The site on RuvA, a Holliday junction branch migration subunit, here from Spirosoma, mixes small nonpolar patches with acidic and basic side chains. A binder has to cover the first without burying the second unpaired. All binding effects and structures described here are computed, not measured.

Target sequence: MIAYLDGTLAHKDPTHAIIDVHGVGYMIHISLQTYAVLPGGGDRVKLFIHHLFREDLQALYGFAIADEKSLFLDLIGVSGVGPNTALGMLSAMQPGDLRLAILGENVRAVQAIKGIGAKTAQRIILELRDKMKKSGIVPNGPTYRQSAVDPVREESLAALVALGFPKPTAEKSVDDALKADPSLSVEDVIRRALRT

Starting binder: SDLEFMERAIPVVVRAIRYLRISPGASERAKLARLREMAREWVRRNGGSERDYRRALAILKRALRYVQAEQRRRAAQ

The predicted pose of the binder on its target:
């Protein structure tokens, strides 16, 4: 099973990338959000990969951040949501905004995504809301935080320091926001920190 | 105001950090060129001024320094 690819970006377009690893070109399906953060052609890149094996389909799906991959896996687990639909949803909404729409039972926001009907939107919310409320069940880690390797925490901290916050102040603000609501998106953590 | 500017800049700052973390092997020159491109695109889409571009780019350069320092620390472990 391919867990990540680290190589030279041989090709990119809005729907796929090719990463060359020692002469092997891997074709990787991506979202528009992942496309937007890819480097120029010829540059080194590393993507998280979901390796889909099915009787009639073998494909690689690539993600810039672990949270995007986690949400993709949750989405394709919903009846009626396939990989192309899940990529379309992640192309239309940032992972954090999509999580907020699901947690808030915002059927209209989910249904507004191209290709998502009312029944599918309701099914997504119903099946994933409770799973997301139990945010301590993060698939990528142990049952507790041991190494401070939390992508949301690390991205939020980097952003706040970039925006001009001293690192100790940013750490406190990020940790306080996540303690109060562990399901916050990176952007919402930063936004809360800016307002305190 | 500075707060309003920083709030509008959140998406481009987050995008830049993600780019920097998936491109650790890119040269600093390539990284700076990409950050300039992101700041220009962000300003163009948000109707910003040349001052807004310079402010955004300064923020993205700080993100570069932060991510570089973090990556050096991880490599030393």
């Amino acid at each position: 099973m391919i867990a990540y690819l680290d190589g030279t970006l041989a090709h990119k377009d809005p729907t796929h990338a090719i990463i060359d690893v020692h002469g092997v070109g891997y074709m990787i399906h991506i979202s528009l959000q992942t496309y937007a953060v890819l480097p120029g052609g010829g540059d080194r890149v590393k993507l998280f990969i979901h390796h889909l094996f099915r009787e009639d389909l073998q494909a690689l799906y690539g993600f810039a951040i672990a949270d995007e991959k986690s949400l993709f896996l949750d989405l394709i687990g919903v009846s009626g949501v396939g990989p192309n639909t899940a990529l379309g949803m992640l192309s239309a909404m940032q992972p954090g905004d999509l999580r907020l729409a699901i947690l808030g039972e915002n059927v209209r926001a989910v249904q507004a995504i191209k290709g998502i009907g009312a029944k599918t939107a309701q099914r997504i919310i119903l099946e994933l809301r409770d799973k997301m409320k139990k945010s301590g069940i993060v698939p990528n880690g142990p049952t507790y935080r041991q190494s401070a390797v939390d992508p949301v925490r690390e991205e939020s901290l980097a952003a706040l320091v970039a925006l001009g916050f001293p690192k100790p102040t940013a750490e406190k603000s990020v940790d306080d926001a996540l303690k109060a609501d562990p399901s916050l998106s990176v952007e919402d953590v930063i936004r809360r920190a800016l307002r305190t | 105001s500075d707060l309003e500017f920083m709030e509008r800049a959140i998406p481009v700052v987050v995008r830049a950090i993600r780019y920097l973390r998936i491109s650790p092997g890119a040269s600093e020159r390539a990284k700076l060129a990409r950050l300039r491109e992101m700041a220009r695109e962000w300003v163009r889409r948000n109707g910003g001024s040349e001052r807004d571009y310079r402010r955004a780019l300064a923020i993205l350069k700080r993100a570069l320094r932060y991510v570089q320092a973090e990556q050096r620390r991880r490599a030393a472990q």

The binder is a 77-residue, three-helix minibinder. Its first helix runs from target L194 past A159 and E155 to V37, its second approaches target A36, and its third lies along target A158 to K167. Each trial is compared with the reference, the best design so far, which is initially the starting binder.

## Trial 1

Mutant M6K, V14L, I17V; predicted target binding is preserved. Binder K6 still lies against target L163 and L194 and adds a hydrogen bond to the L163 backbone. L14 reaches beyond target V186 to E187 and I190, while the shorter V17 loses target A159. Gains and losses may cancel. The reference stays.

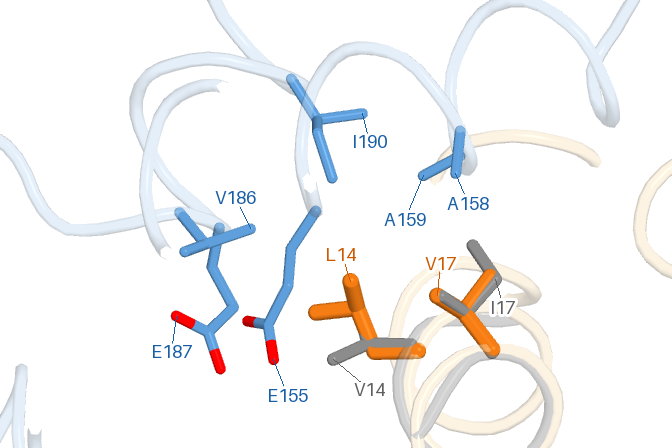
V14L and I17V near target A158, A159, V186 and I190, with old side chains gray, new ones orange and target residues blue. Only one of the repeated predictions is pictured each time, with dashes for its possible hydrogen bonds; the text counts only contacts that most of the models share.

## Trial 2

Following P11Q, V14M and I17K, the binder is predicted to bind far less tightly. No reliable pose emerges, so contacts cannot explain the loss. One suspect is the lysine, which brings a charge to where I17 covered the methyl groups of target A158 and A159.

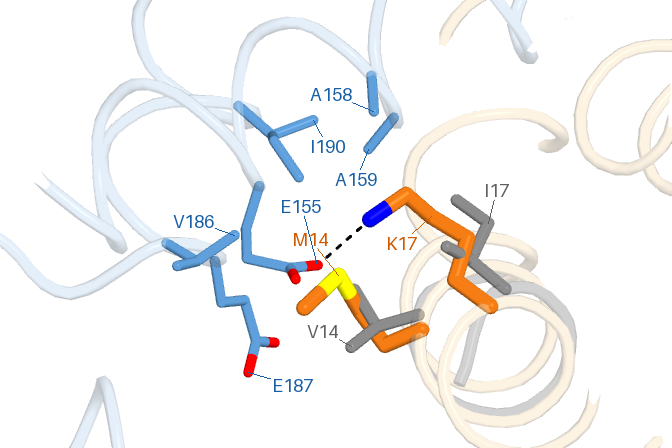
V14M and I17K near target A158, A159 and V186.

## Trial 3

Logged E7D, V13M, I17N. Predicted affinity: maintained. The shorter D7 trades a salt bridge with target R195 for one with R191. M13 extends from target A159 to L163 and I190, perhaps compensating for N17, which only grazes the target alanines. Nothing is carried forward.

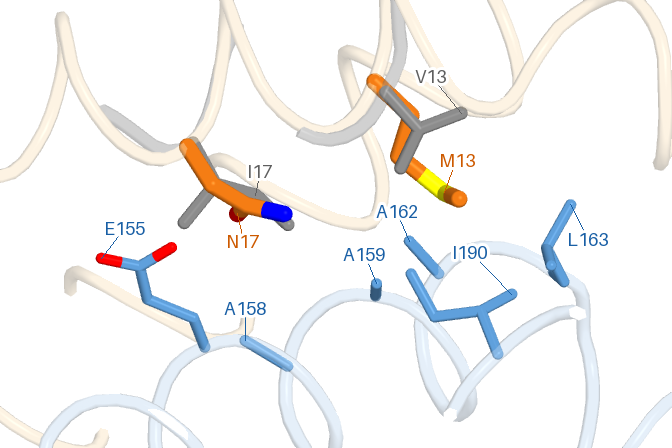
V13M and I17N near target A158, A159, L163 and I190.

## Trial 4

Predicted binding after I10M, R62Y and A63H remains comparable. M10 keeps target E187, I190 and R191 but loses L194. Y62 and H63 both rest on target A162, without the backbone hydrogen bond that R62 made, so that bond appears dispensable here. The reference stands.

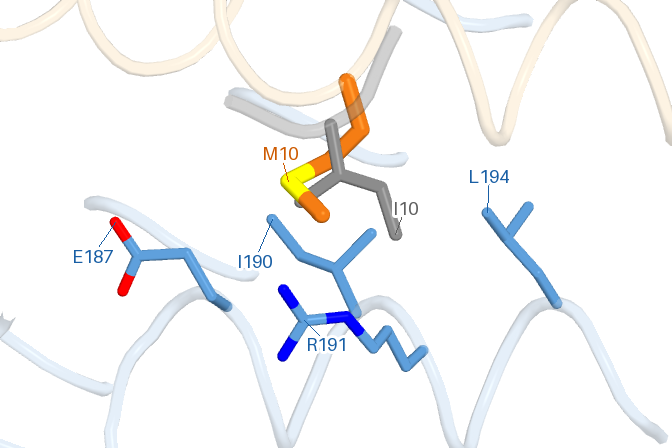
I10M beside target E187, I190, R191 and L194.

## Trial 5

Mutant R18G, A63Q, Y66K; predicted target binding is diminished. Glycine gives up R18's salt bridge to target E155, its hydrogen bond to Q94 and its packing against V37 and I65. K66 only brushes target V161, where the tyrosine ring also covered A158 and K167. Either loss could outweigh Q63's closer contact with target A162.

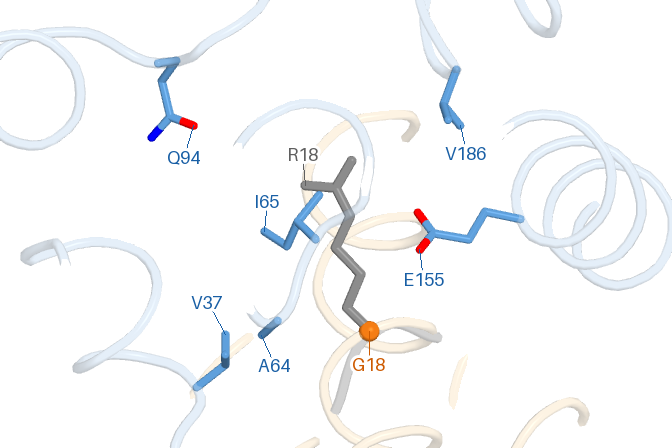
R18G near target V37, Q94 and E155.

## Trial 6

Following A9V, V14L and G48A, the binder is expected to bind as tightly as the reference. L14 again gains target E187 and I190, but binder I10 loses several partners, suggesting that these neighbors share one surface. V9 skims target L163, and loop residue 48 makes no lasting contact. None is kept.

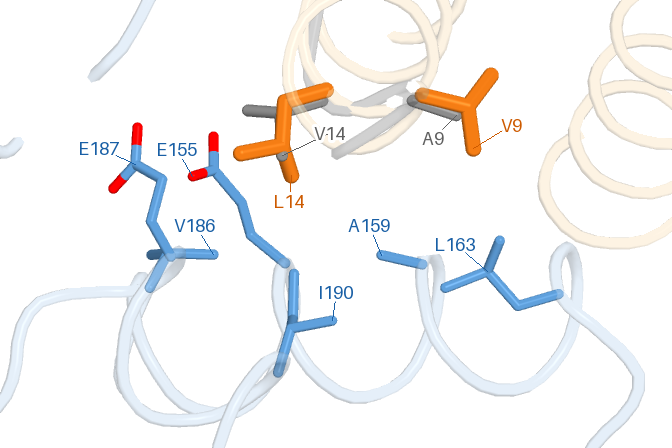
V14L and A9V near target L163, V186, E187 and I190.

## Trial 7

Logged P11H, A63G, Y66T. Predicted affinity: maintained. H11 settles against target E187, and G63 stays marginal, as the alanine was. T66 loses target K167 but retains A158 and V161, so an aromatic ring does not seem essential here. The reference is unchanged.

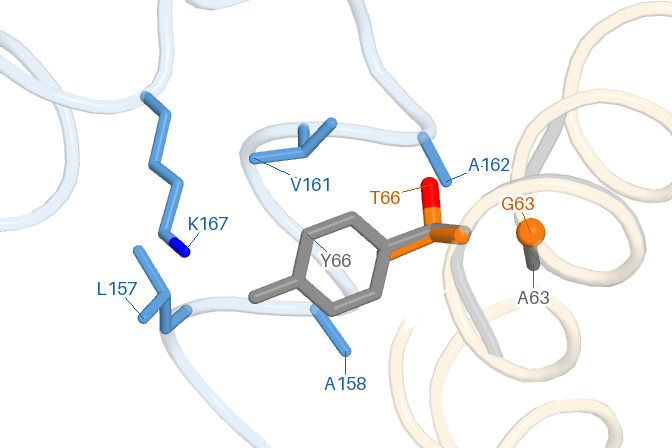
Y66T and A63G near target A158, V161, A162 and K167.

## Trial 8

Predicted binding after I10D, R21H and Y66W deteriorates sharply, leaving no dependable pose. Aspartate puts a carboxylate where I10 lay against target I190 and L194, beside acidic E187, which is plausibly costly. Losing R21's hydrogen bond to the target E154 backbone, or fitting the larger W66, could also contribute.

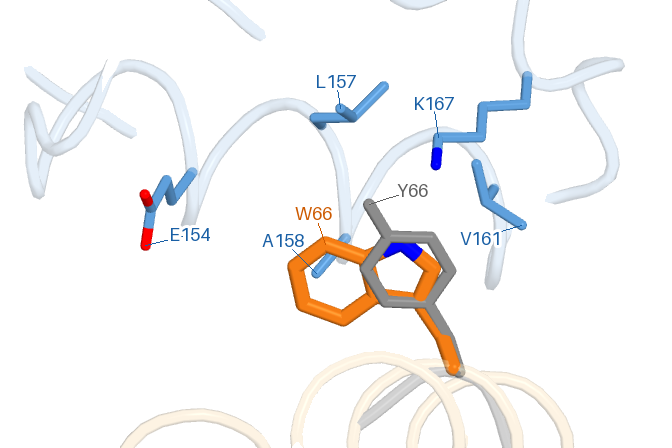
Y66W, laid onto the earlier pose, near target A158, V161 and K167.

## Trial 9

Mutant R15Q, I22V, S49T; predicted target binding is enhanced. Q15 exchanges the arginine's packing on target A36 and V37 for a hydrogen bond to the A36 backbone. V22 sheds target V37, L38 and V45 but keeps A64 and the backbone hydrogen bond with K46. T49 has no persistent contact. With less packing overall, the contacts do not readily explain the gain. All three replacements enter the new reference.

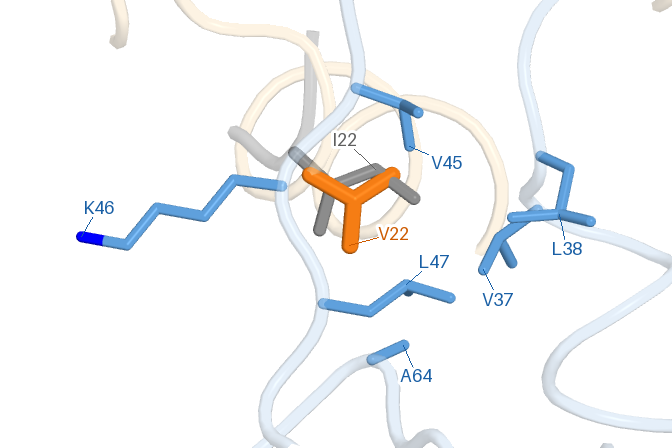
I22V among target V37, L38, V45, K46 and A64.

## Trial 10

Following E7D, V22Q and R62M, the binder is predicted to bind as tightly as the reference, though in a shifted pose. Q22 loses target K46 and A64, D7 again switches to target R191, and M62 touches target A162 without a hydrogen bond. Binder V14 and I17 pick up target V186 and E155, possibly in compensation. The reference stays.

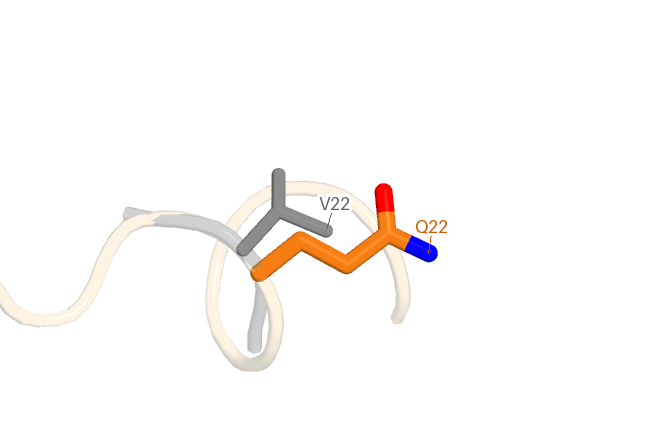
V22Q, with the old binder laid onto the new pose and no target residue close enough to draw.

## Trial 11

Logged R18G, G25A, Y66F. Predicted affinity: worsened. F66 keeps the tyrosine's partners and adds target L157, while loop residue A25 loses only a glancing contact with target R44. G18 again forfeits target V37, Q94 and E155, making it the likeliest cause.

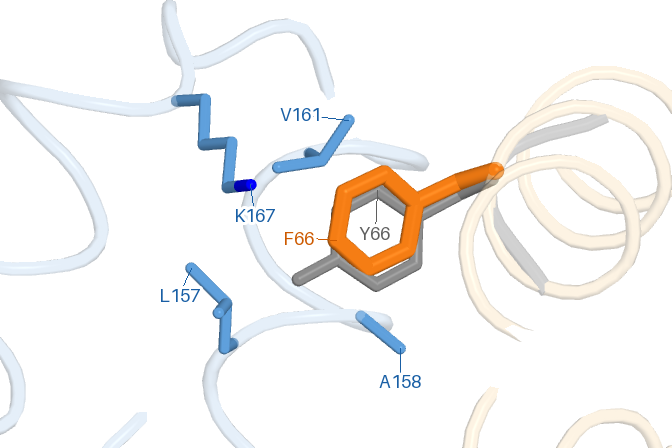
Y66F near target L157, A158, V161 and K167, with the old binder laid onto the new pose.

## Trial 12

Predicted binding after R21K, M38P and Y66R deteriorates greatly, and no credible pose is found. Binder R21 and M38 had only faint target contacts. Proline may disrupt the second helix, and R66 would bring positive charge toward target K167, but both explanations are conjecture.

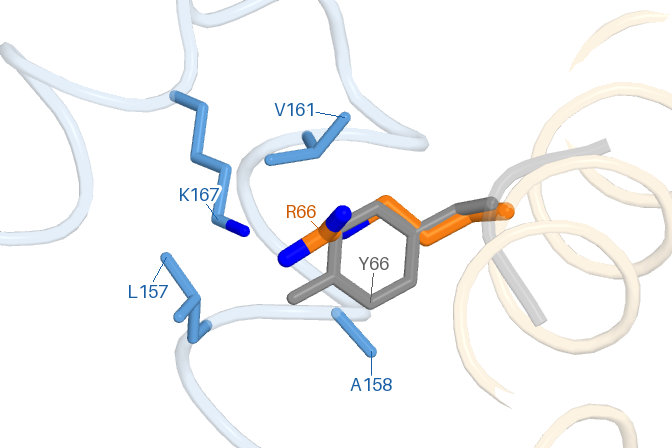
Y66R, laid onto the earlier pose, near target A158, V161 and K167.

## Trial 13

Mutant L3I, R34E, A63E; predicted target binding is diminished. R34 sat near the like-charged target K12, yet E34 forms no salt bridge there and loses the hydrogen bonds to the target A36 and L38 backbone. Glutamate cannot donate to carbonyls as arginine does, which may matter more than the repulsion. I3 also loses target L194, and with E63 nearby, binder Y66 leaves target A158 and V161.

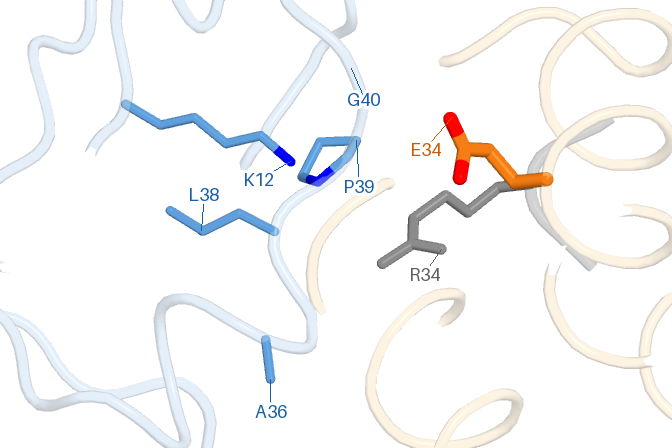
R34E near target K12, A36 and L38.

## Trial 14

Following I17K, S23T and E70N, the binder is expected to bind far less tightly. T23 keeps target P39, and residue 70 has no stable contact before or after. K17 loses target A159 and lies against E155 and A158 without a salt bridge. As in trial 2, an unpaired charge over the alanines is a plausible cause.

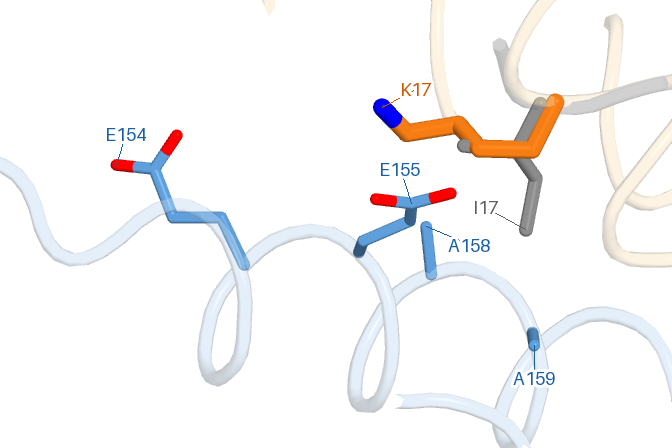
I17K near target E155, A158 and A159.

## Trial 15

Logged I17V, R18V, R62N. Predicted affinity: worsened. V17 retains target A158 and A159, and N62 preserves the hydrogen bond to the target A162 backbone. V18 nestles against target V37, A64 and I65 but cannot pair with E155 or Q94. Nonpolar packing apparently does not substitute for the arginine's polar bonds.

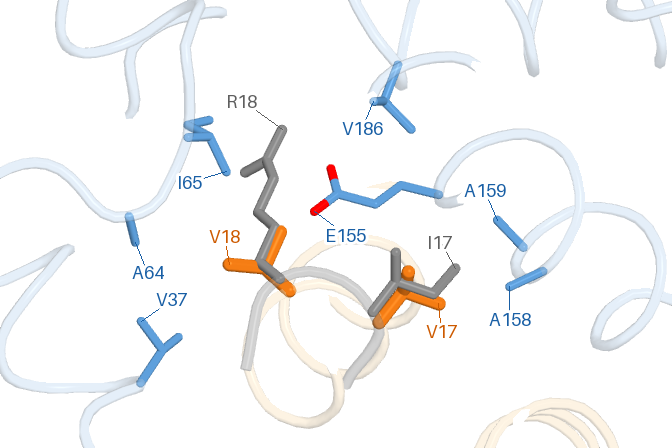
R18V and I17V near target V37, A64, E155 and A158.

## Trial 16

Predicted binding after R21M, R62K and A63V deteriorates. M21 gains packing on target E155, and V63 on A162. K62 loses the hydrogen bond to the target A162 backbone, but so did Y62 and M62 in designs that held level. The contacts leave this decline unexplained.

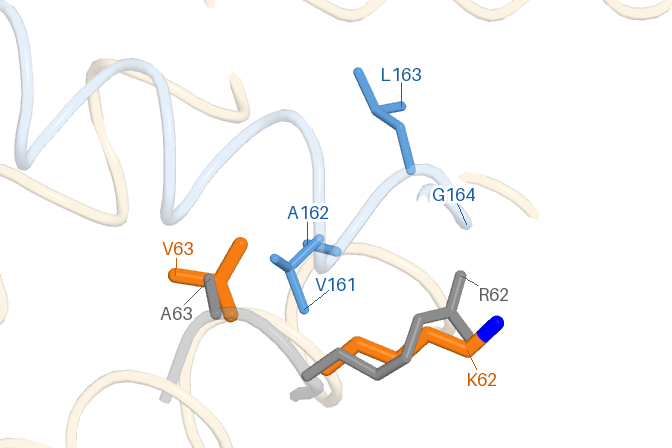
R62K and A63V near target V161, A162 and L163.

## Trial 17

Mutant M6K, S23A, V67I; predicted target binding is enhanced. Like methionine, K6 lays its carbon chain on target L163 and L194, and its amine adds a hydrogen bond to the L163 backbone. A23 keeps target P39, I67 just reaches A158, and binder I17 and R21 close in on target E155. M6K also appeared in the level trial 1, so it cannot take the credit alone. All three are carried into the new reference.

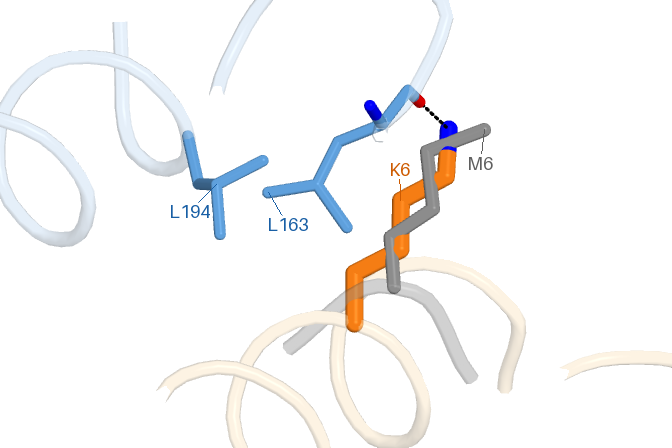
M6K against target L163 and L194.

## Trial 18

Following E7R, I17H and R18K, the binder is predicted to bind far less tightly. R7 hydrogen-bonds to the target L194 backbone but loses the salt bridge with R195, whose charge it now shares. H17 stays on target A158 and A159. K18 pairs with target E68, abandoning E155, E187 and Q94, so positive charge alone seems not to reproduce arginine's network.

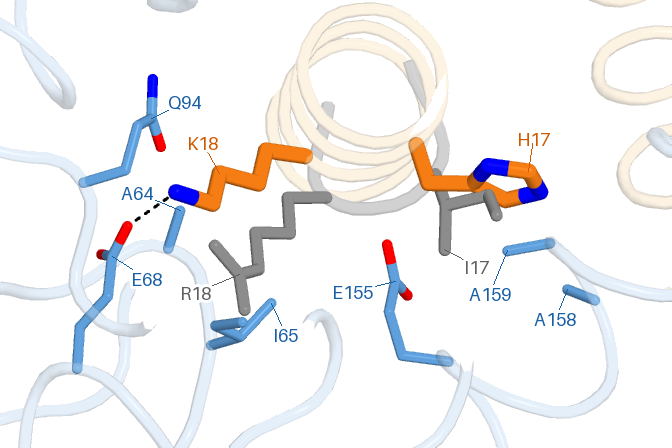
R18K and I17H near target E68, Q94, E155 and A158.

## What the predictions favor

The best design comes from trial 17. It carries M6K, R15Q, I22V, S23A, S49T and V67I and is predicted to bind far better than the starting binder.

Final binder: SDLEFKERAIPVVVQAIRYLRVAPGASERAKLARLREMAREWVRRNGGTERDYRRALAILKRALRYIQAEQRRRAAQ

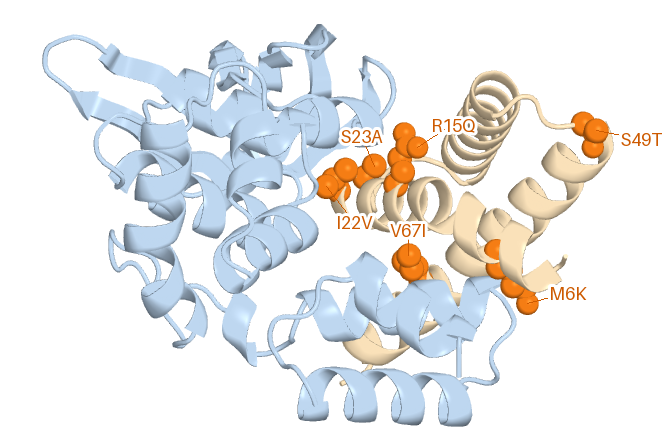
The final complex, with the target pale blue, the binder pale orange and side chains that differ from the start as orange spheres.

Replacements always come in groups, so preferences at single positions are inferences. The predictions favor a first helix with nonpolar side chains at binder 10, against target I190 and L194, and at 13 and 14. Position 17, over target A158 and A159, suits isoleucine and can tolerate smaller neutral residues. Arginine at 18, linking target E155, E187 and Q94, is the most consistent preference, and every design lacking R21 also fares worse.

Around this core, the predictions favor an acid at binder 7 facing target R191 or R195, and side chains that can donate hydrogen bonds to the target backbone: K6, Q15 and R34. Valine suffices at 22. On the third helix, position 66 suits a neutral residue such as tyrosine or threonine covering target A158 and V161, while 62 accepts varied side chains against A162.

The replacements to avoid, judging by the predicted losses they accompany, are aspartate at binder 10, lysine or histidine at 17, glycine, valine or lysine at 18, basic residues or tryptophan at 66, proline in the second helix, and charge reversals at 7 or 34.